# Tuning a minibinder against a glycosyl transferase domain

A tryptophan on one of the target's helices is the landmark of this site, with several binder side chains gathered around it. The target is a glycosyl transferase family 1 domain-containing protein from the bacterial candidate phyla, and the binder has 80 residues. Nothing here is measured: structures and outcomes alike are computed.

Target sequence: MPNVPPTQSNALAESYTSKSLDRKVRNKTELQKRLKWTQEPRRPMLCLPGGMTEALGGALLEEVLPGLLSLPIEILILGKGSKRYGELFTQLAKEHKHRIAIIPESDKTLVENMYAAADMAIFFTDPSAQKELKTCLQYGVIPIAPRTSALEPYDPVQESGMSFDYDQLTMWQCFGAVVRALETHKFPFDWRTIQRHCMESVE

Starting binder sequence: MTKEERLRILANSRAVVKQKGDKISEVTTVRSLEEAKKKADEVLEENKDDPDVKVPLLDVASGKVITEVSQAKGYIFYKI

In silico complex, binder last:
Amino acid sequence: MPNVPPTQSNALAESYTSKSLDRKVRNKTELQKRLKWTQEPRRPMLCLPGGMTEALGGALLEEVLPGLLSLPIEILILGKGSKRYGELFTQLAKEHKHRIAIIPESDKTLVENMYAAADMAIFFTDPSAQKELKTCLQYGVIPIAPRTSALEPYDPVQESGMSFDYDQLTMWQCFGAVVRALETHKFPFDWRTIQRHCMESVE
Amino acid sequence: MTKEERLRILANSRAVVKQKGDKISEVTTVRSLEEAKKKADEVLEENKDDPDVKVPLLDVASGKVITEVSQAKGYIFYKI
């Protein structure tokens, strides 16, 4: 887990604040380069920052996974969790080398780079008690998560909120929240507004 | 782009989802119901020999499935 906010990290290609979020994208393209991926600043990048166990919602992940694989996204997976999901992720990374990578928990620099590079993070259970949620918010990584009082969902009419939520732990509700996040990601004004709200909420 | 244009695009956006059995296999996002119907027809034609292929439409703004299209009787069915 990063102990240092993106304003102070020596591990990032570009440090950034909620007022300089345009700099964040350099961290995405640098991580893509390091992973030998195409450097595509507009490519949506999603992370699973807590790894996966059954308790963290692995059953729902397995249901949603075919849909996630059909989306034009890059996926970063923190390499921790139960053996079952470690085996699943190892296989996915082998099959999808140019868009799915496992980030070793022991490589603290690379973990910081994961948060700095990612656009969004997906949670399959309420993340309110997870320290990874706070780190996502600190890095301007927008959470996609079950509805919780800890996160105000984005309202494009009011231009308020800091998350994309879903109100039932079902494949379609979770997948729908991901699709809504991806469609919103196509609008730079909206995305930056939500990122700013995330970072400001923990400043 | 104006706020009104952005909101109209989001309100009209549909994800065209190819589903075989319980699994999603293809997703295309379009910005109108008319485009969604056209894309659904294309997916059904590409899979005309597989009666298990369905093409639910996902309303992007709400994140809910609002239409299902299938080849069961040689027609595209929309549930609204």

The binder's strands lie against that tryptophan, target Trp172, while its first helix meets target Phe187. Mutations are always in the binder, and the residues they contact are the target's. Each mutant is built on and compared with the current lead, initially the starting design.

## Leu10Phe and Ile24Tyr

Leu10, in the first helix, packs against Glu183 and Phe187, while Ile24, on the second strand, contacts Gly67, Met171, Trp172 and Phe175. Here is the prediction for the pair: binding is sharply down. Phe10 adds Thr184, and Tyr24 hydrogen-bonds to the Val64 backbone but leaves Trp172. Either ring may fit poorly.

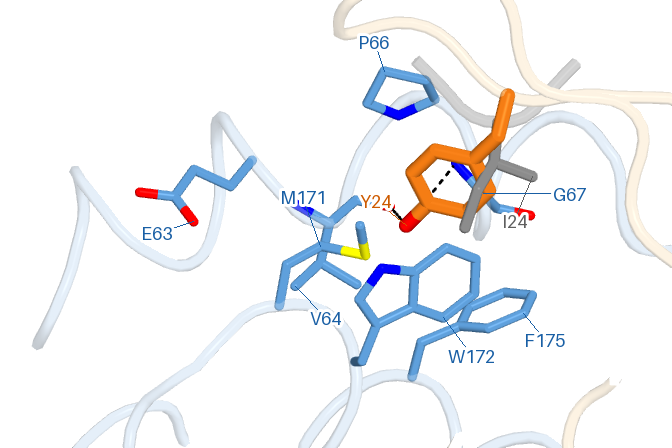
Ile24Tyr near Gly67, Met171, Trp172 and Phe175, with the old side chain gray, the new one orange and the target blue. Dashes in these pictures mark polar contacts in a single prediction; the discussion ignores those that don't recur across predictions.

## Ile24Asp, Glu26Leu and Val27Ser

Along the second strand, Ile24 fills its hydrophobic patch, Glu26 grazes Ser70, and Val27 rests on Leu71 and Phe175. Where these mutations are made, predicted affinity plunges. No reliable pose emerges, plausibly because polar groups now face a greasy surface.

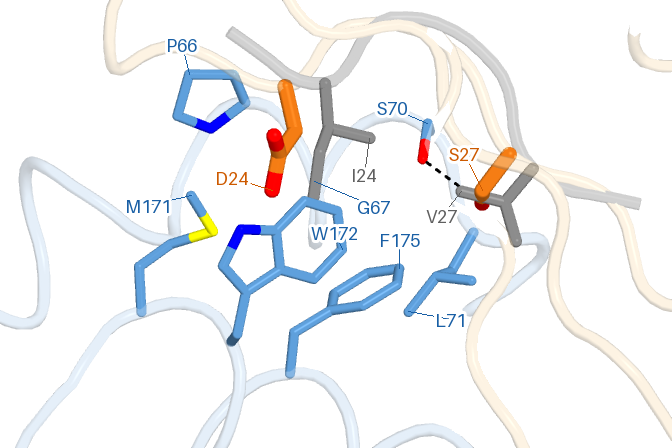
Ile24Asp and Val27Ser near Leu71, Met171, Trp172 and Phe175.

## Arg6Ile and Leu10Ile

Helical Arg6 forms salt bridges with Glu159 and Asp190 and, like Leu10, leans on Phe187. If both become isoleucine, the computed verdict is severe impairment. Ile6 touches only Asp190 and Ile10 only Glu183. Losing both the charge pairing and the Phe187 packing probably explains it.

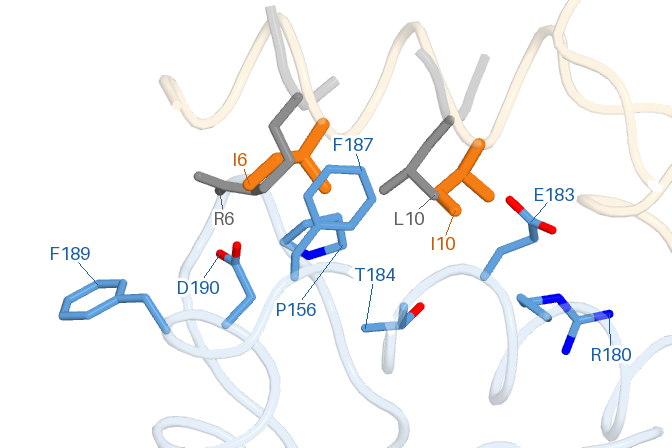
Arg6Ile and Leu10Ile near Glu183, Phe187 and Asp190.

## Arg31Tyr and Lys64Tyr

Both sit in loops, Arg31 salt-bridged to Glu183 and Lys64 just brushing Gln173. Under these mutations, predicted binding is better, and the mutant becomes the current lead. Tyr31 packs on Glu183 and hydrogen-bonds to it and Lys186, while Tyr64 stays peripheral. The binder's Val60 and Ala61 also gain backbone hydrogen bonds to Arg180. Tyrosine may suit the mixed charges around position 31, though neither mutation is tested alone.

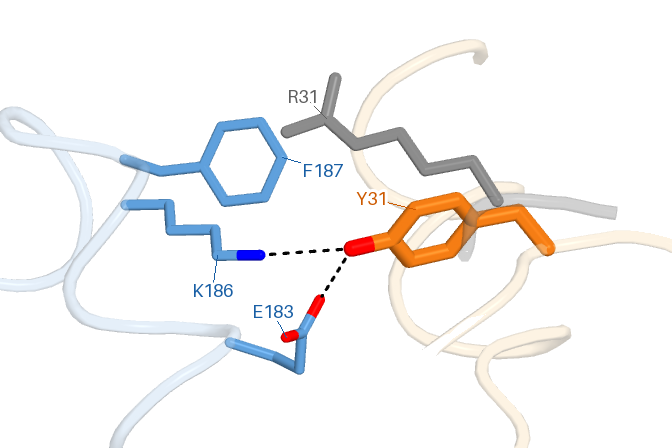
Arg31Tyr near Glu183, Lys186 and Phe187.

## Leu10Asn and Ser62Arg

Leu10 now packs against Pro156, Glu183 and Phe187, and the backbone of loop residue Ser62 bonds to Gln173. The computed call is that binding is far down. Arg62 keeps that bond, but Asn10 makes only glancing contacts and the binder's Ile9 loses Phe187. The polar amide at position 10 is the likelier culprit.

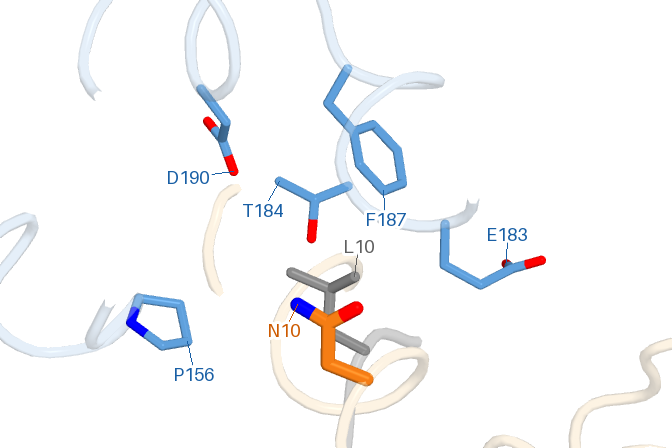
Leu10Asn near Pro156, Glu183, Thr184 and Phe187.

## Arg6Ile and Thr29Tyr

Arg6 bridges Glu159 and Asp190, and Thr29, on the second strand, rests on Glu183. Where both are replaced, modelled affinity falls steeply. The binder finds no convincing pose. The missing positive charge is again a suspect, though tyrosine's bulk could contribute.

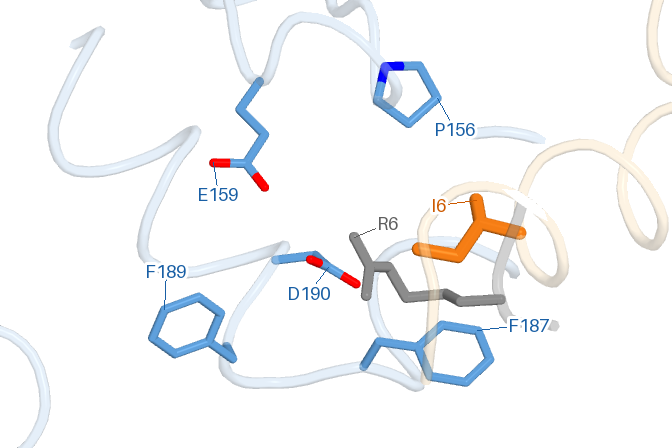
Arg6Ile near Glu159, Phe187 and Asp190.

## Arg6Asn and Glu26Asp

Arg6 holds its two carboxylates, whereas Glu26 scarcely reaches Ser70. If these mutations are introduced, a large impairment is predicted. Asp26 remains marginal. Asn6 keeps Phe187 and hydrogen-bonds to Asp190, but the binder's Lys3 loses its bond to the Val157 backbone. A short, neutral amide seems a poor substitute for arginine.

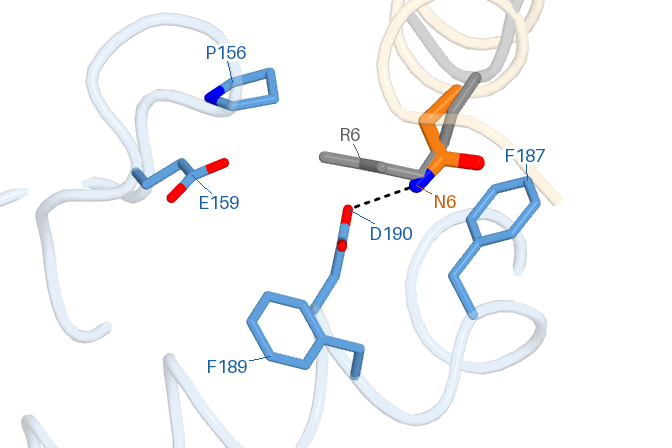
Arg6Asn near Glu159, Phe187 and Asp190.

## Leu10Ser and Ile24Ser

Leu10 sits against Phe187, and Ile24 against Trp172 and Phe175. Under the double mutation, binding is expected to be much worse. No dependable pose is found, presumably because serine removes hydrophobic packing from both the helix and the strand.

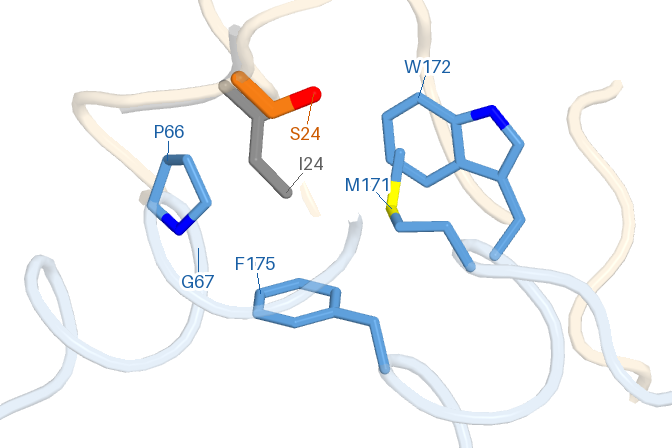
Ile24Ser near Gly67, Met171, Trp172 and Phe175.

## Tyr31Val, Pro56Leu and Ala61Lys

Tyr31 bonds to Glu183 and Lys186, Pro56 on the third strand touches Trp172, and the Ala61 backbone bonds to Arg180. The prediction for this trio: binding is down. Leu56 and Lys61 preserve their contacts, but Val31 makes no stable one and the binder's Leu58 leaves Trp172. The lost tyrosine hydrogen bonds are a likely cause.

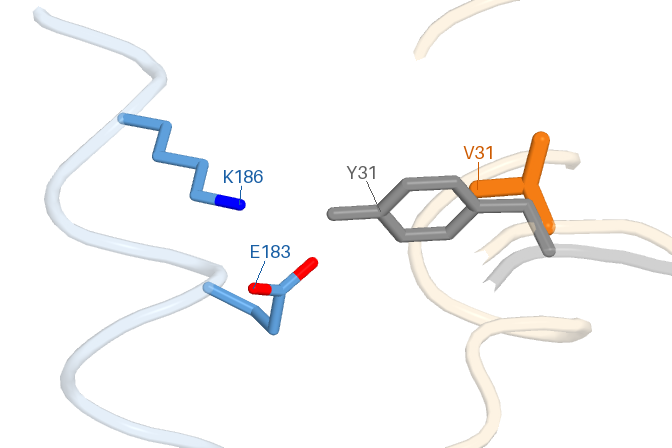
Tyr31Val near Glu183 and Lys186.

## Val60Glu and Gly63Thr

Val60 packs against Val179 and Arg180 and bonds to the latter through its backbone, while the backbone of Gly63, in the same loop, bonds to Gln173. Where both are mutated, predicted affinity drops heavily. The pose shifts, and neither new residue holds the target. The loop may not accommodate a charge at 60 or a branched side chain at 63.

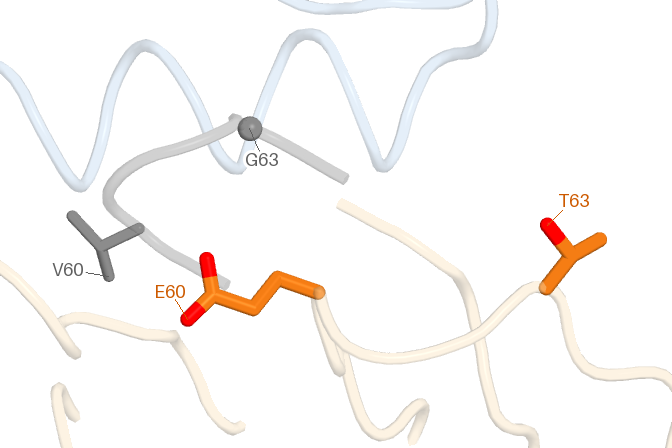
Val60Glu and Gly63Thr, with the old binder laid onto the new pose and no target residue close enough to draw.

## Gln19Met, Thr29Val and Pro56Val

Gln19, on the first strand, skims Trp172, Thr29 rests on Glu183, and Pro56 contacts Trp172. If all three are changed, the computed verdict is improvement, making this the current lead. Met19 now packs on the tryptophan, and both valines retain the old contacts. Methionine suits an indole ring and valine suits a strand, so the gain may be shared.

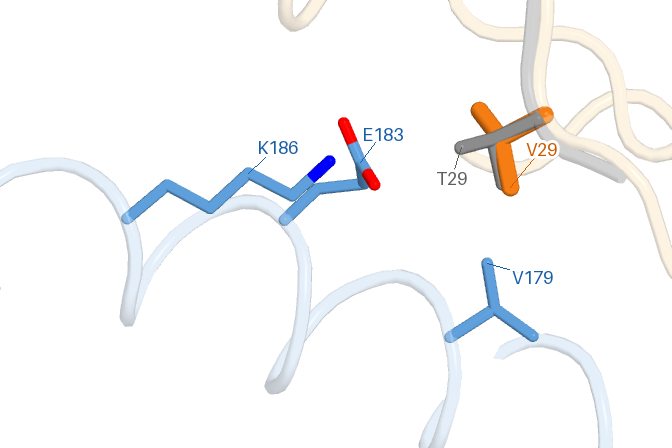
Thr29Val near Val179, Glu183 and Lys186.

## Arg6Tyr, Ser13Thr and Met19Glu

Arg6 pairs with Glu159 and Asp190, loop residue Ser13 grazes Glu183, and Met19 lies on Trp172. Under these mutations, modelled binding is far worse. Tyr6 turns to Tyr154, Pro156 and Thr184, Thr13 has no steady contact, and Glu19 stays against Trp172. The binder's Ile9 and Leu10 also shed contacts, suggesting that arginine helps seat the helix.

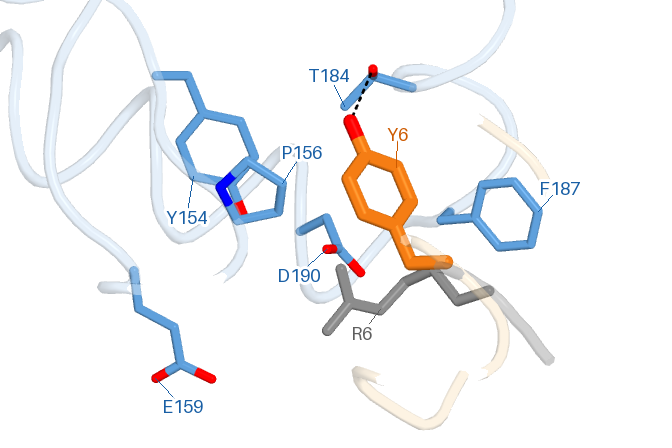
Arg6Tyr near Tyr154, Pro156, Glu159, Thr184 and Asp190.

## Tyr31Leu and Ser62Gln

Tyr31 hydrogen-bonds to Glu183, and the Ser62 backbone to Gln173. The computed call here is that binding is down. Leu31 loses hold of the target, Gln62 makes only faint contacts, and the binder's Arg6 lets go of Glu159. Like valine, leucine has no hydroxyl to offer Glu183, which may be part of the cost.

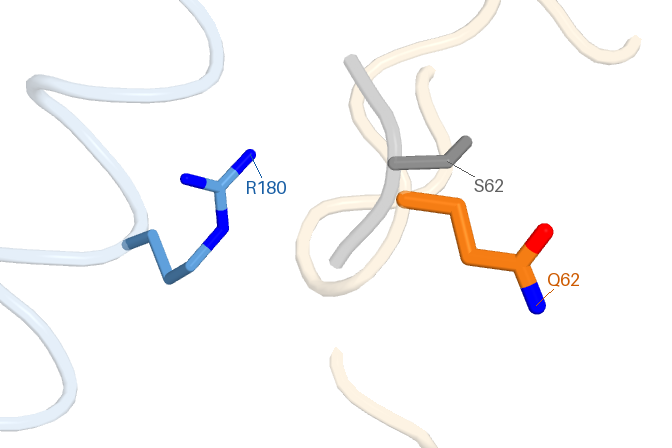
Ser62Gln near Arg180.

## Met1Val and Leu58Phe

The terminal Met1 touches Phe187, and Leu58, on the third strand, touches Trp172. Where these two are replaced, predicted affinity slips. Yet Val1 keeps Phe187, and Phe58 adds Phe175, Gly176 and Val179. The contacts do not explain the decline.

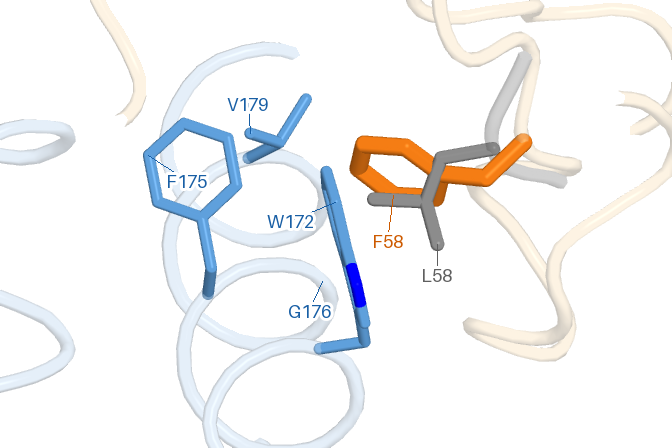
Leu58Phe near Trp172, Phe175, Gly176 and Val179.

## Val60Ile and Val65Glu

Val60 sits on Val179 and Arg180, and Val65, also in a loop, on Trp172. If both mutations are introduced, impairment is expected. Ile60 keeps its contacts, but Glu65 hardly reaches the tryptophan, and the binder's Ala61 and Ser62 lose their backbone hydrogen bonds. Added bulk or charge may be displacing the loop.

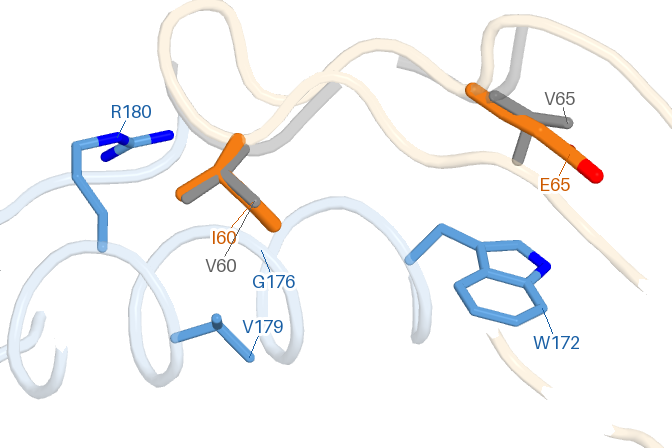
Val60Ile and Val65Glu near Trp172, Val179 and Arg180.

## Met1Gly, Ile24Leu and Tyr64Glu

Met1 contacts Phe187, Ile24 occupies the patch beside Trp172, and Tyr64 brushes Gln168 and Gln173. Under this combination, predicted binding is worse. Gly1 loses Phe187, Leu24 keeps the same partners, and Glu64 remains marginal. Lost terminal packing could matter, but the effects cannot be separated.

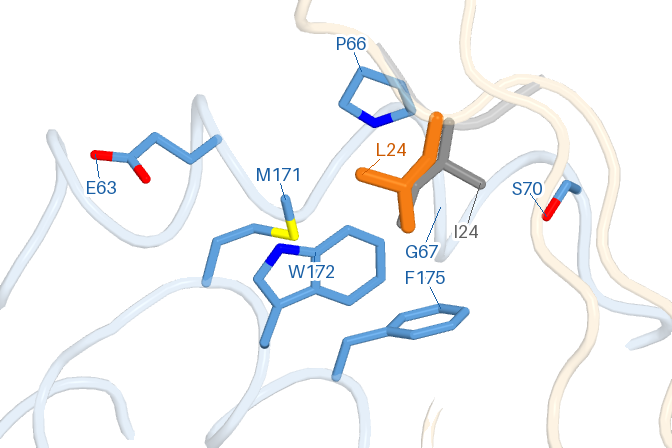
Ile24Leu near Gly67, Met171, Trp172 and Phe175.

## Ile24Phe and Ser25Gly

Ile24 contacts Gly67, Met171, Trp172 and Phe175, while Ser25 just reaches Ser70. The prediction for this pair is that binding is roughly flat, and the current lead stays. Phe24 keeps those partners and adds Pro66, which the binder's Lys23 gives up; Gly25 is still peripheral. A ring evidently can fit here, so the earlier tyrosine mutant may have suffered from its hydroxyl or from Leu10Phe.

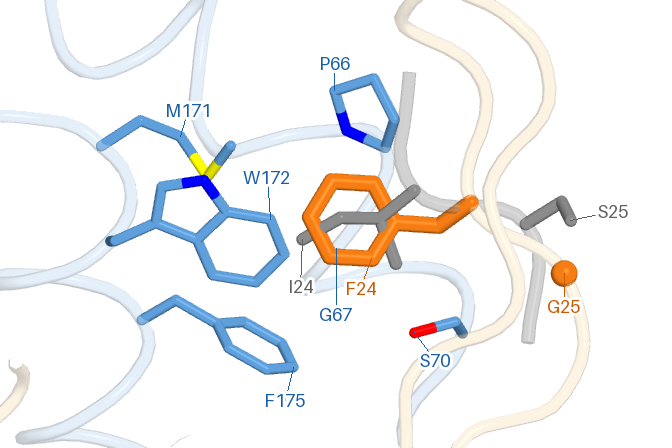
Ile24Phe and Ser25Gly near Pro66, Ser70, Trp172 and Phe175.

## Leu10Phe, Lys23Tyr and Val29Phe

Leu10 packs against Pro156, Glu183 and Phe187, and on the second strand Lys23 touches Pro66 and Val29 touches Glu183. Where all three become aromatic, modelled affinity declines. Phe10 trades Glu183 for Thr184 and Asp190, Tyr23 keeps Pro66, and Phe29 adds Val179. Crowding is possible, but the contacts show no clear cause.

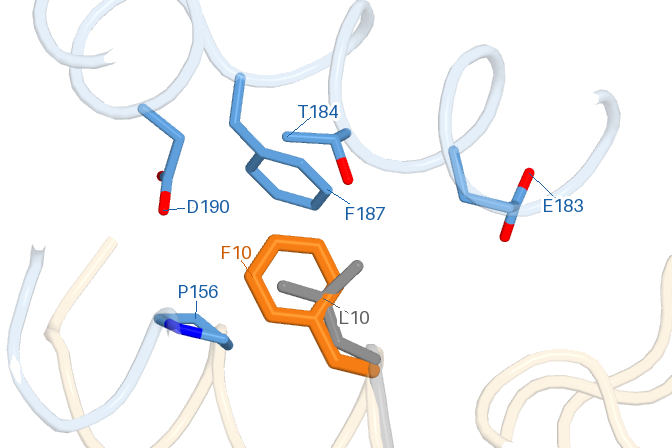
Leu10Phe near Pro156, Glu183, Thr184, Phe187 and Asp190.

## What this target wants from a binder

The best design carries Gln19Met, Thr29Val, Arg31Tyr, Pro56Val and Lys64Tyr. It is predicted to bind far better than the start, with a confidently modelled interface.

Final binder sequence: MTKEERLRILANSRAVVKMKGDKISEVTVVYSLEEAKKKADEVLEENKDDPDVKVVLLDVASGYVITEVSQAKGYIFYKI

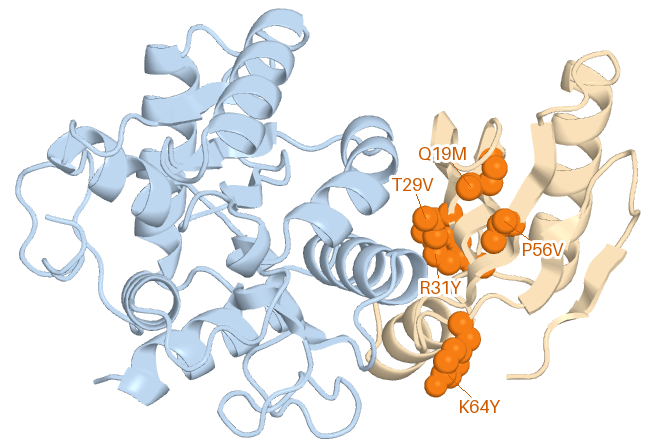
The final complex, with the target pale blue, the binder pale orange and the side chains that differ from the start as orange spheres.

Because the mutations come in groups, lessons about single positions are inferences. On the binder's helix, the predictions favor arginine at 6, reaching target Glu159 and Asp190, and leucine at 10, against target Phe187. Every mutant replacing either fares worse.

Around target Trp172 and Phe175, they favor a hydrophobic surface: isoleucine or phenylalanine at 24, methionine at 19, leucine at 58, and valine at 27, 56 and 65. Beside target Glu183, they favor valine at 29 and a hydrogen-bonding tyrosine at 31. The loop from Val60 to Gly63 is best left intact, with its backbone bonded to target Arg180 and Gln173.

The predictions argue against removing the charge at 6, putting polar or acidic side chains on the hydrophobic patches, and adding bulk simply to touch more of the target.